The starting design was a 63-residue minibinder that laid its second and third helices across a mostly helical face of the target, a DUF1987 domain-containing protein from Crocinitomix.

Target: MQFEIKPTLKTPHVLLNNEDGLILIAGISIPEDPYTFYTPFNQELESYFNQSPTKTVFEFKLEYFNTSSTLVIRNILKFLAEKTNNSDILVKWYYEEYDEDMKVAGEEFDTLIKPLNISLIAVKEFK

Starting binder: MMTEEEIIQNLAAKKRVALEYLEAGDKEQYAEKMLEVYDLASEDFGLEKAYTNFEEIEDLARQ

Modelled complex:
């Protein structure tokens, strides 16, 4: 089963595919109410890991995110780190080559959140 | 019992200490102190208010 939140001008595209172990957060994250926006996804994420998945690929393809989203993302990554003992989790942090701020954000999360492995992936542009 | 404003001021002060470690090149202490800030923001406010108030915490810490 697939969980989806479609993107808007202020909120990202969110996908969670249980069968393939694929999770995506993409686009722009400046929700006016980040708690209300992210709670359904966080509940679905918890439910997904309660099913003891073997392998998960979690992709962040964010063009921009605001300060309140920083705490949201950090809490998501902390949750994933707690699950690494029982699941193979690969986090991919994508950034556009010219976007130094997004690159630094990914590097900081990789430094802060252990034992989670975060792969930083440069691209020329997001689609 | 701490008010929301007192919680915000306390967390901003803790982040300011973290930023001082970063300026001094002490990445280990920076990381440890930032994890404390993130954890306490969620614990002291609960998630809803933590997300609402985090921008103000960040703004005050950079003053």
């Amino acid at each position: 089963m697939q969980f989806e939140i479609k993107p808007t001008l202020k909120t990202p595209h969110v996908l969670l595919n249980n069968e393939d172990g694929l999770i995506l957060i993409a686009g722009i994250s400046i929700p006016e109410d980040p708690y209300t926006f992210y709670t359904p996804f966080n509940q679905e994420l918890e439910s997904y890991f309660n099913q003891s998945p073997t392998k998960t690929v979690f992709e962040f393809k964010l063009e921009y995110f605001n300060t309140s989203s920083t705490l949201v993302i950090r809490n998501i990554l902390k949750f994933l780190a707690e699950k690494t003992n029982n699941s193979d989790i690969l986090v991919k942090w994508y950034y556009e080559e010219y976007d130094e701020d997004m690159k630094v954000a990914g590097e900081e999360f990789d430094t802060l959140i252990k034992p989670l492995n975060i792969s930083l992936i440069a691209v020329k542009e997001f689609k | 019992m701490m008010t929301e404003e007192e919680i915000i001021q306390n967390l901003a002060a803790k982040k300011r200490v973290a930023l001082e470690y970063l300026e001094a090149g002490d990445k280990e202490q920076y990381a440890e102190k930032m994890l404390e800030v993130y954890d306490l923001a969620s614990e002291d406010f609960g998630l809803e208010k933590a997300y609402t108030n985090f921008e103000e915490i960040e703004d005050l810490a950079r003053q």

From binder helix 2, Tyr30 and Ser42 hydrogen-bonded to target Glu108 and Asn75 respectively, while Asp39 formed salt bridges with target Arg74 and Lys78. Helix 3 covered target Pro34, Tyr35, Thr67, Leu71 and Val72. All structures and binding effects here were computed, not measured.

The first mutant changed binder Ala41 to Glu and Leu47 to Ile. The alanine had grazed target Leu71, and the leucine had rested on target Tyr35. Computed binding went down, and no reliable pose emerged. Either a charge near a nonpolar residue or the altered branching could have been responsible.

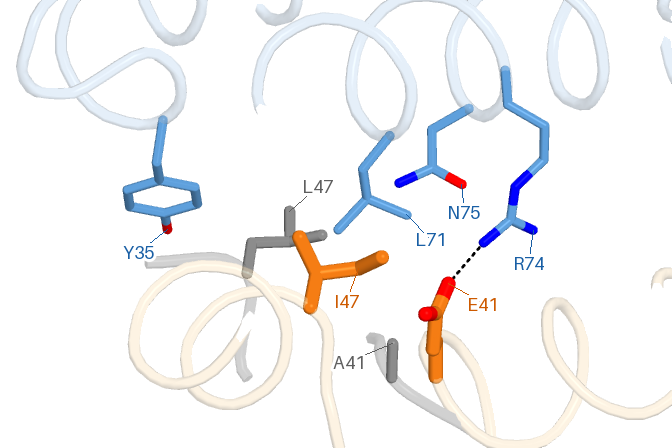
Ala41 to Glu and Leu47 to Ile near target Tyr35 and Leu71, with old side chains gray, new ones orange and target residues blue. Throughout, dashed lines are the polar contacts of just the one model drawn; the discussion ignores those that don't recur across predictions.

Next came Glu48 to Trp, at a helix 3 position lying against target Tyr35. This mutant underperformed the starting design in silico. Its placement was uncertain, so poor accommodation of the bulky ring is only a guess.

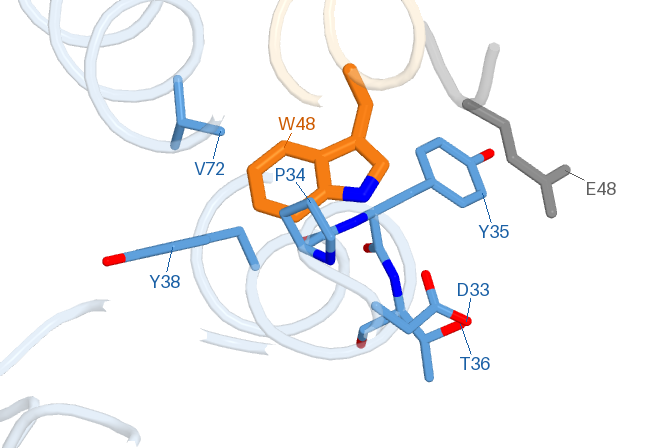
Glu48 to Trp, laid onto the earlier design's pose, near target Asp33, Pro34 and Tyr35.

Tyr30 to Trp replaced the binder ring that touched and hydrogen-bonded to target Glu108. The result was a better predicted binder and became the current lead. Trp30 lost the hydrogen bond but spanned target Glu108, Thr111 and Leu112, suggesting that broader packing was worth more here.

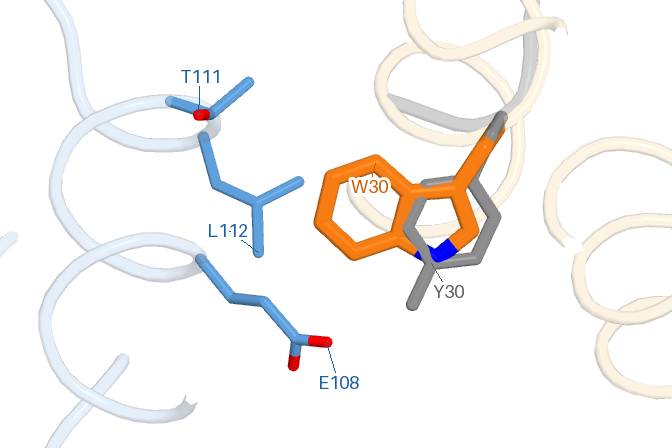
Tyr30 to Trp beside target Glu108, Thr111 and Leu112.

Binder Leu35, which leaned on target Leu112 from helix 2, was then changed to Thr. Computed binding went up, and the change was kept. Thr35 only brushed target Arg74 and Leu112, but binder Ala31 now reached Leu112. The smaller side chain may have let the helix settle closer.

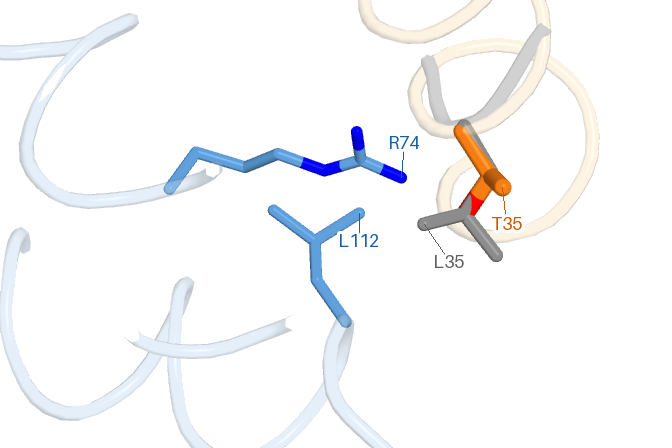
Leu35 to Thr near target Arg74 and Leu112.

Tyr38 to Thr altered a helix 2 residue nestled among target Thr70, Leu71, Arg74 and Leu112. It was a far poorer predicted binder than the current lead, with no dependable pose. Threonine was probably too short to bridge those residues.

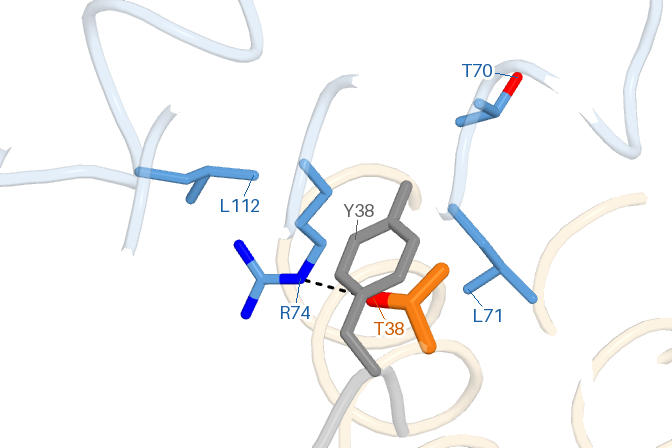
Tyr38 to Thr among target Thr70, Leu71, Arg74 and Leu112.

Another mutant paired Glu48 to Asp with Phe54 to Leu. Binder Glu48 had touched target Tyr35, close to the like-charged Asp33, and Phe54 had covered target Thr67 and Leu71. The pair underperformed in silico. Both new residues kept the same partners, so the contacts did not explain the loss.

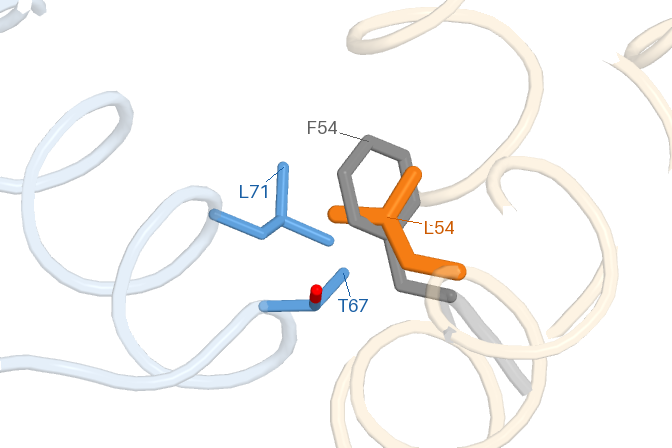
Phe54 to Leu beside target Thr67 and Leu71.

Binder Ser42, the hydrogen-bond partner of target Asn75, was changed to Asn. This mutant outperformed the current lead in silico and replaced it. The bond to Asn75 remained; the longer amide may have offered better geometry, though the contacts showed no difference.

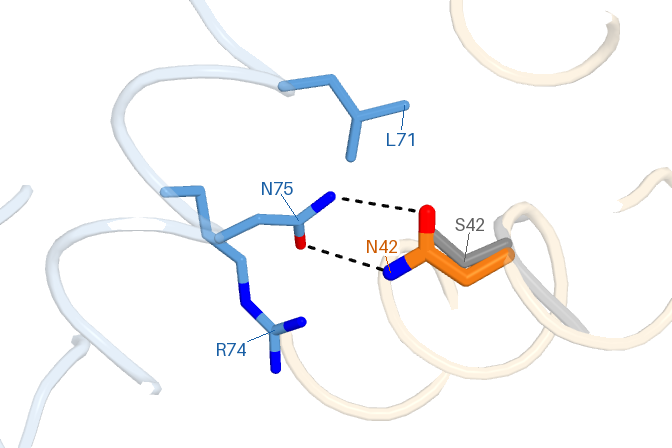
Ser42 to Asn near target Leu71, Arg74 and Asn75.

Tyr51 to Ile swapped out the helix 3 ring seated among target Pro34, Tyr35, Leu71 and Val72. Computed binding went down. Isoleucine reached the same residues, but presumably filled this hydrophobic patch less well than tyrosine.

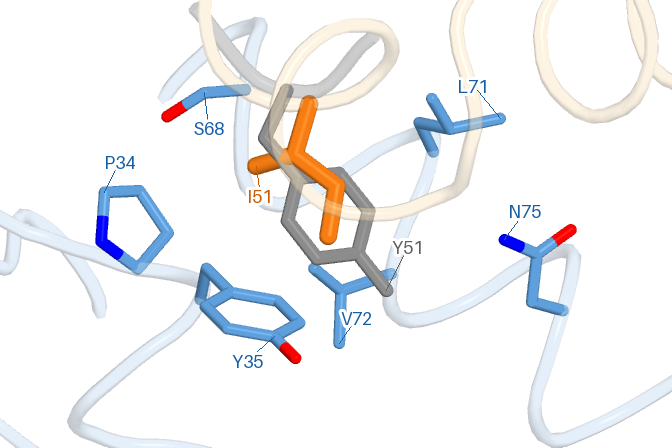
Tyr51 to Ile among target Pro34, Tyr35, Leu71 and Val72.

Binder Trp30, lying across target Glu108, Thr111 and Leu112, was next changed to Leu. That gave a much poorer predicted binder, which could not be placed reliably. Together with the tyrosine comparison, this suggested a preference for a broad aromatic surface over hydrophobicity alone.

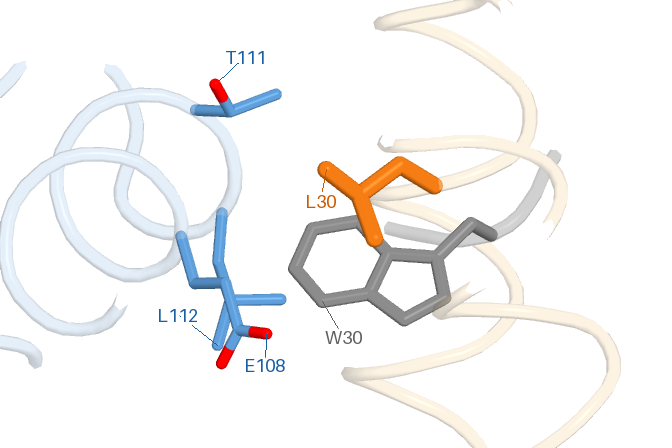
Trp30 to Leu beside target Glu108, Thr111 and Leu112.

Asn42 to Phe and Glu48 to Met came together, replacing binder residues that met target Asn75 and Tyr35 respectively. Computed binding dropped sharply. Phe42 touched target Leu71 and Asn75 without the hydrogen bond, Met48 stayed on Tyr35, and binder Glu58 gained a hydrogen bond to target Thr67. Losing either polar side chain could have been costly.

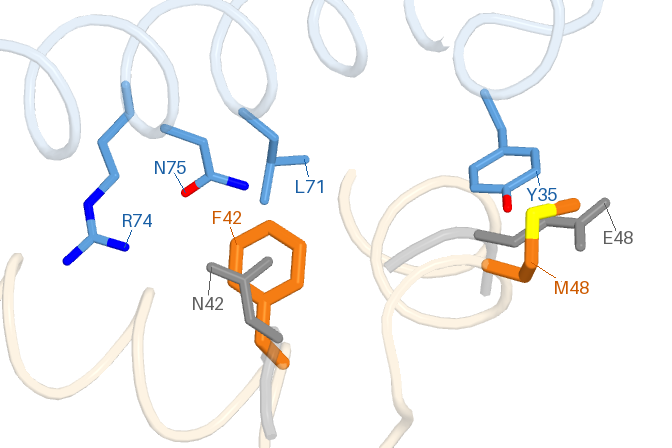
Asn42 to Phe and Glu48 to Met near target Tyr35, Leu71 and Asn75.

In helix 3, Tyr51 to Trp was combined with Glu58 to Leu. The tyrosine had occupied the patch around target Pro34 and Val72, and the glutamate had touched target Thr67. The mutant underperformed badly in silico and had no trustworthy pose. Tryptophan may have crowded the patch, but its effect could not be separated from the leucine's.

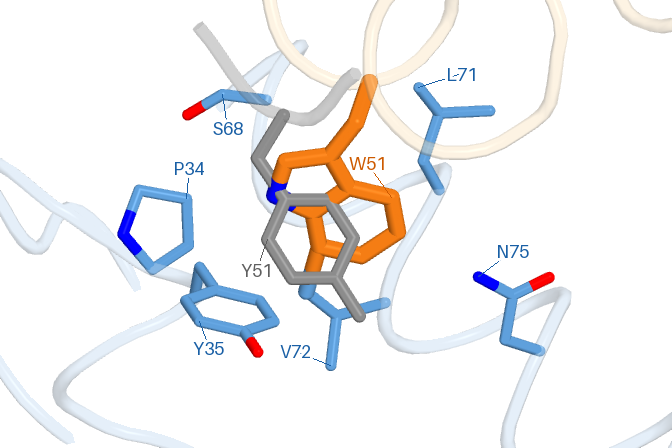
Tyr51 to Trp among target Pro34, Tyr35, Leu71 and Val72.

Asn42 to Ser with Glu48 to Gln revisited the binder's contacts with target Asn75 and Tyr35. This was a far poorer predicted binder. Both contacts survived, the like-charge pairing with target Asp33 disappeared, and binder Phe54 reached target Thr70, so the contacts offered no explanation. Serine had already done less well than asparagine, and the size of the drop hinted that Gln48 also hurt.

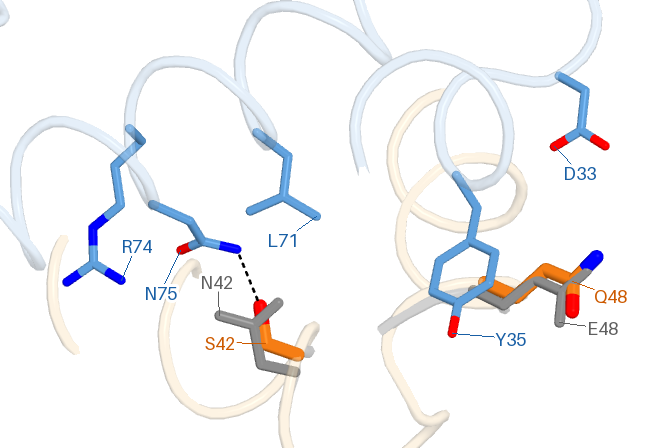
Asn42 to Ser and Glu48 to Gln near target Asp33, Tyr35 and Asn75.

Tyr38 to Met was tried alongside Glu48 to Ser. The binder's tyrosine had contacted target Leu71, Arg74 and Leu112, and its glutamate had sat by target Tyr35 and Asp33. Computed binding went down steeply. Both replacements kept their packing partners, leaving the cause unclear.

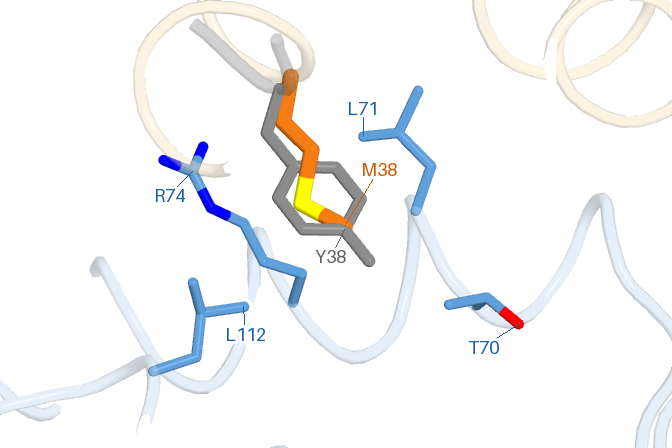
Tyr38 to Met among target Thr70, Leu71, Arg74 and Leu112.

The next mutant changed binder Lys15 to Met and Glu55 to Ala. Lys15, in helix 1, had no lasting target contact, while Glu55 touched target Thr67. It outperformed the current lead in silico, and both changes were carried forward. Met15 stayed off the interface, Ala55 still met Thr67, and binder Glu58 gained a hydrogen bond to that threonine. Trimming a neighboring acid may have helped Glu58 settle, although neither change was tested alone.

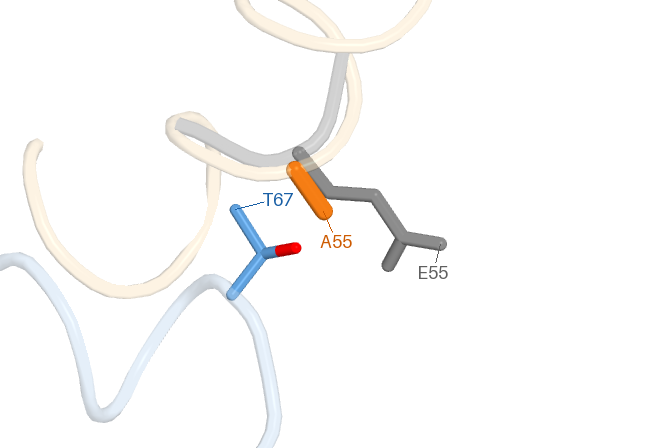
Glu55 to Ala beside target Thr67.

Tyr38 to Met was then paired with Glu58 to Asp. Binder Tyr38 still lay against target Leu71, Arg74 and Leu112, and Glu58 was hydrogen-bonded to target Thr67. Computed binding rose, making this the current lead. Met38 kept the tyrosine's partners, and Asp58 touched Thr67 without the bond. Binder Met34 and Phe54 picked up target Leu112 and Thr70 respectively, while binder Tyr51 traded a hydrogen bond to target Asn75 for a backbone one with Ser68. The interface seemed to have reseated. In hindsight, Ser48 was the likelier culprit in the earlier Met38 mutant, though the backgrounds differed.

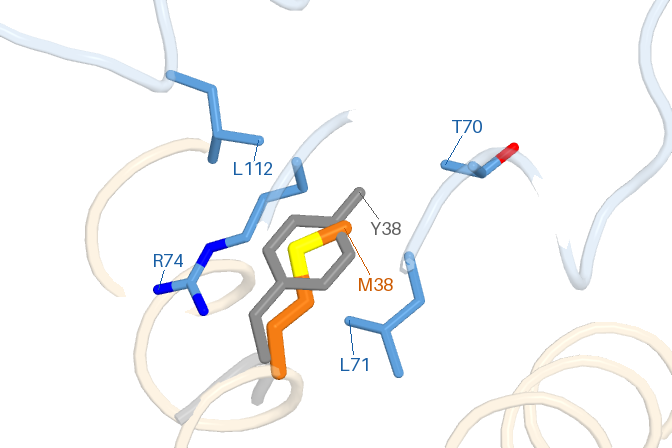
Tyr38 to Met with target Thr70, Leu71, Arg74 and Leu112 around it.

Glu48 to Leu, on its own, replaced the binder's acid beside target Tyr35 and Asp33. The mutant underperformed heavily in silico, and its pose was unresolved. Removing a like charge might have been expected to help, and the contacts did not reveal why glutamate was preferred.

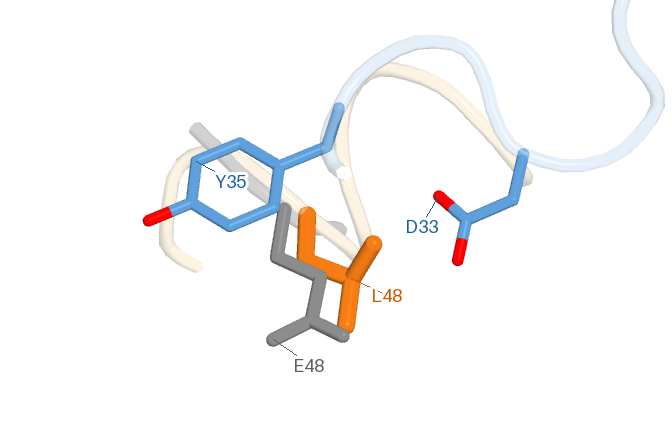
Glu48 to Leu near target Asp33 and Tyr35.

Leu47 to Ser and Phe54 to Arg changed the binder residues covering target Tyr35 and the Thr67, Thr70 and Leu71 cluster, respectively. The outcome was a much poorer predicted binder with no convincing pose. Polar replacements probably weakened helix 3's hydrophobic face, though either could have dominated.

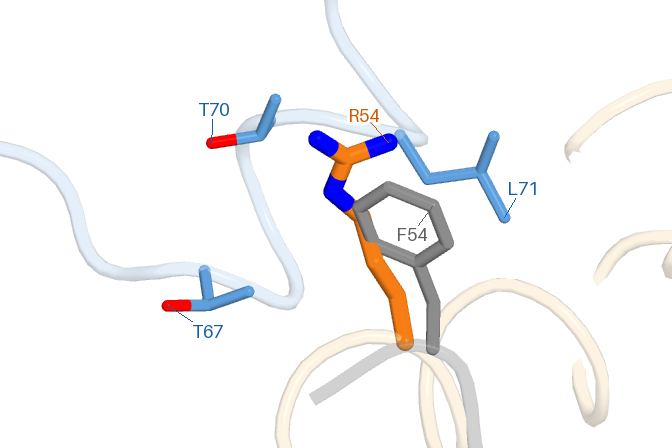
Phe54 to Arg, laid onto the earlier design's pose, near target Thr67, Thr70 and Leu71.

The best design overall carried Lys15 to Met, Tyr30 to Trp, Leu35 to Thr, Tyr38 to Met, Ser42 to Asn, Glu55 to Ala and Glu58 to Asp. It was a far better predicted binder than the start, with a confidently modelled interface.

Final binder: MMTEEEIIQNLAAKMRVALEYLEAGDKEQWAEKMTEVMDLANEDFGLEKAYTNFAEIDDLARQ

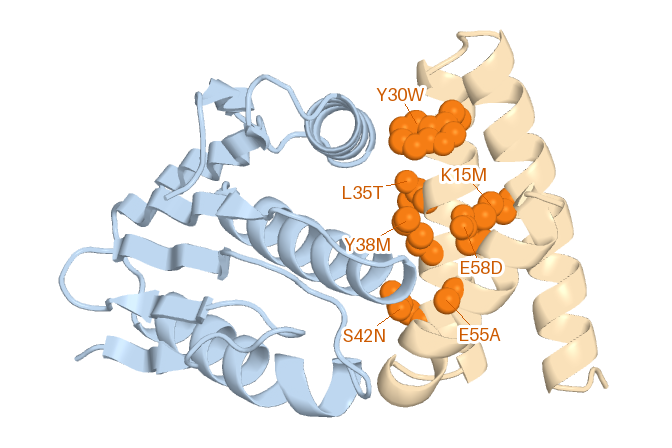
The final complex, with the target pale blue, the binder pale orange and side chains that differ from the start as orange spheres.

On binder helix 2, the predictions favored a large aromatic at position 30 over target Glu108, Thr111 and Leu112, and threonine over leucine at 35. They also favored a long, largely nonpolar side chain at 38 across target Leu71, Arg74 and Leu112, and an asparagine at 42 bonded to target Asn75. Binder Asp39 kept its salt bridge to target Arg74 but was never varied.

On helix 3, they favored Tyr51 in the target's Pro34, Tyr35, Leu71 and Val72 patch, and Glu48 on target Tyr35 despite the nearby Asp33. Hydrophobic Leu47 and Phe54 and the shorter Ala55 and Asp58 completed that binder face, although the evidence for them came only from paired changes. The changes to avoid, by these predictions, were leucine at 30, threonine at 38, isoleucine at 51, and replacing Glu48, since every mutant that did so lost computed binding.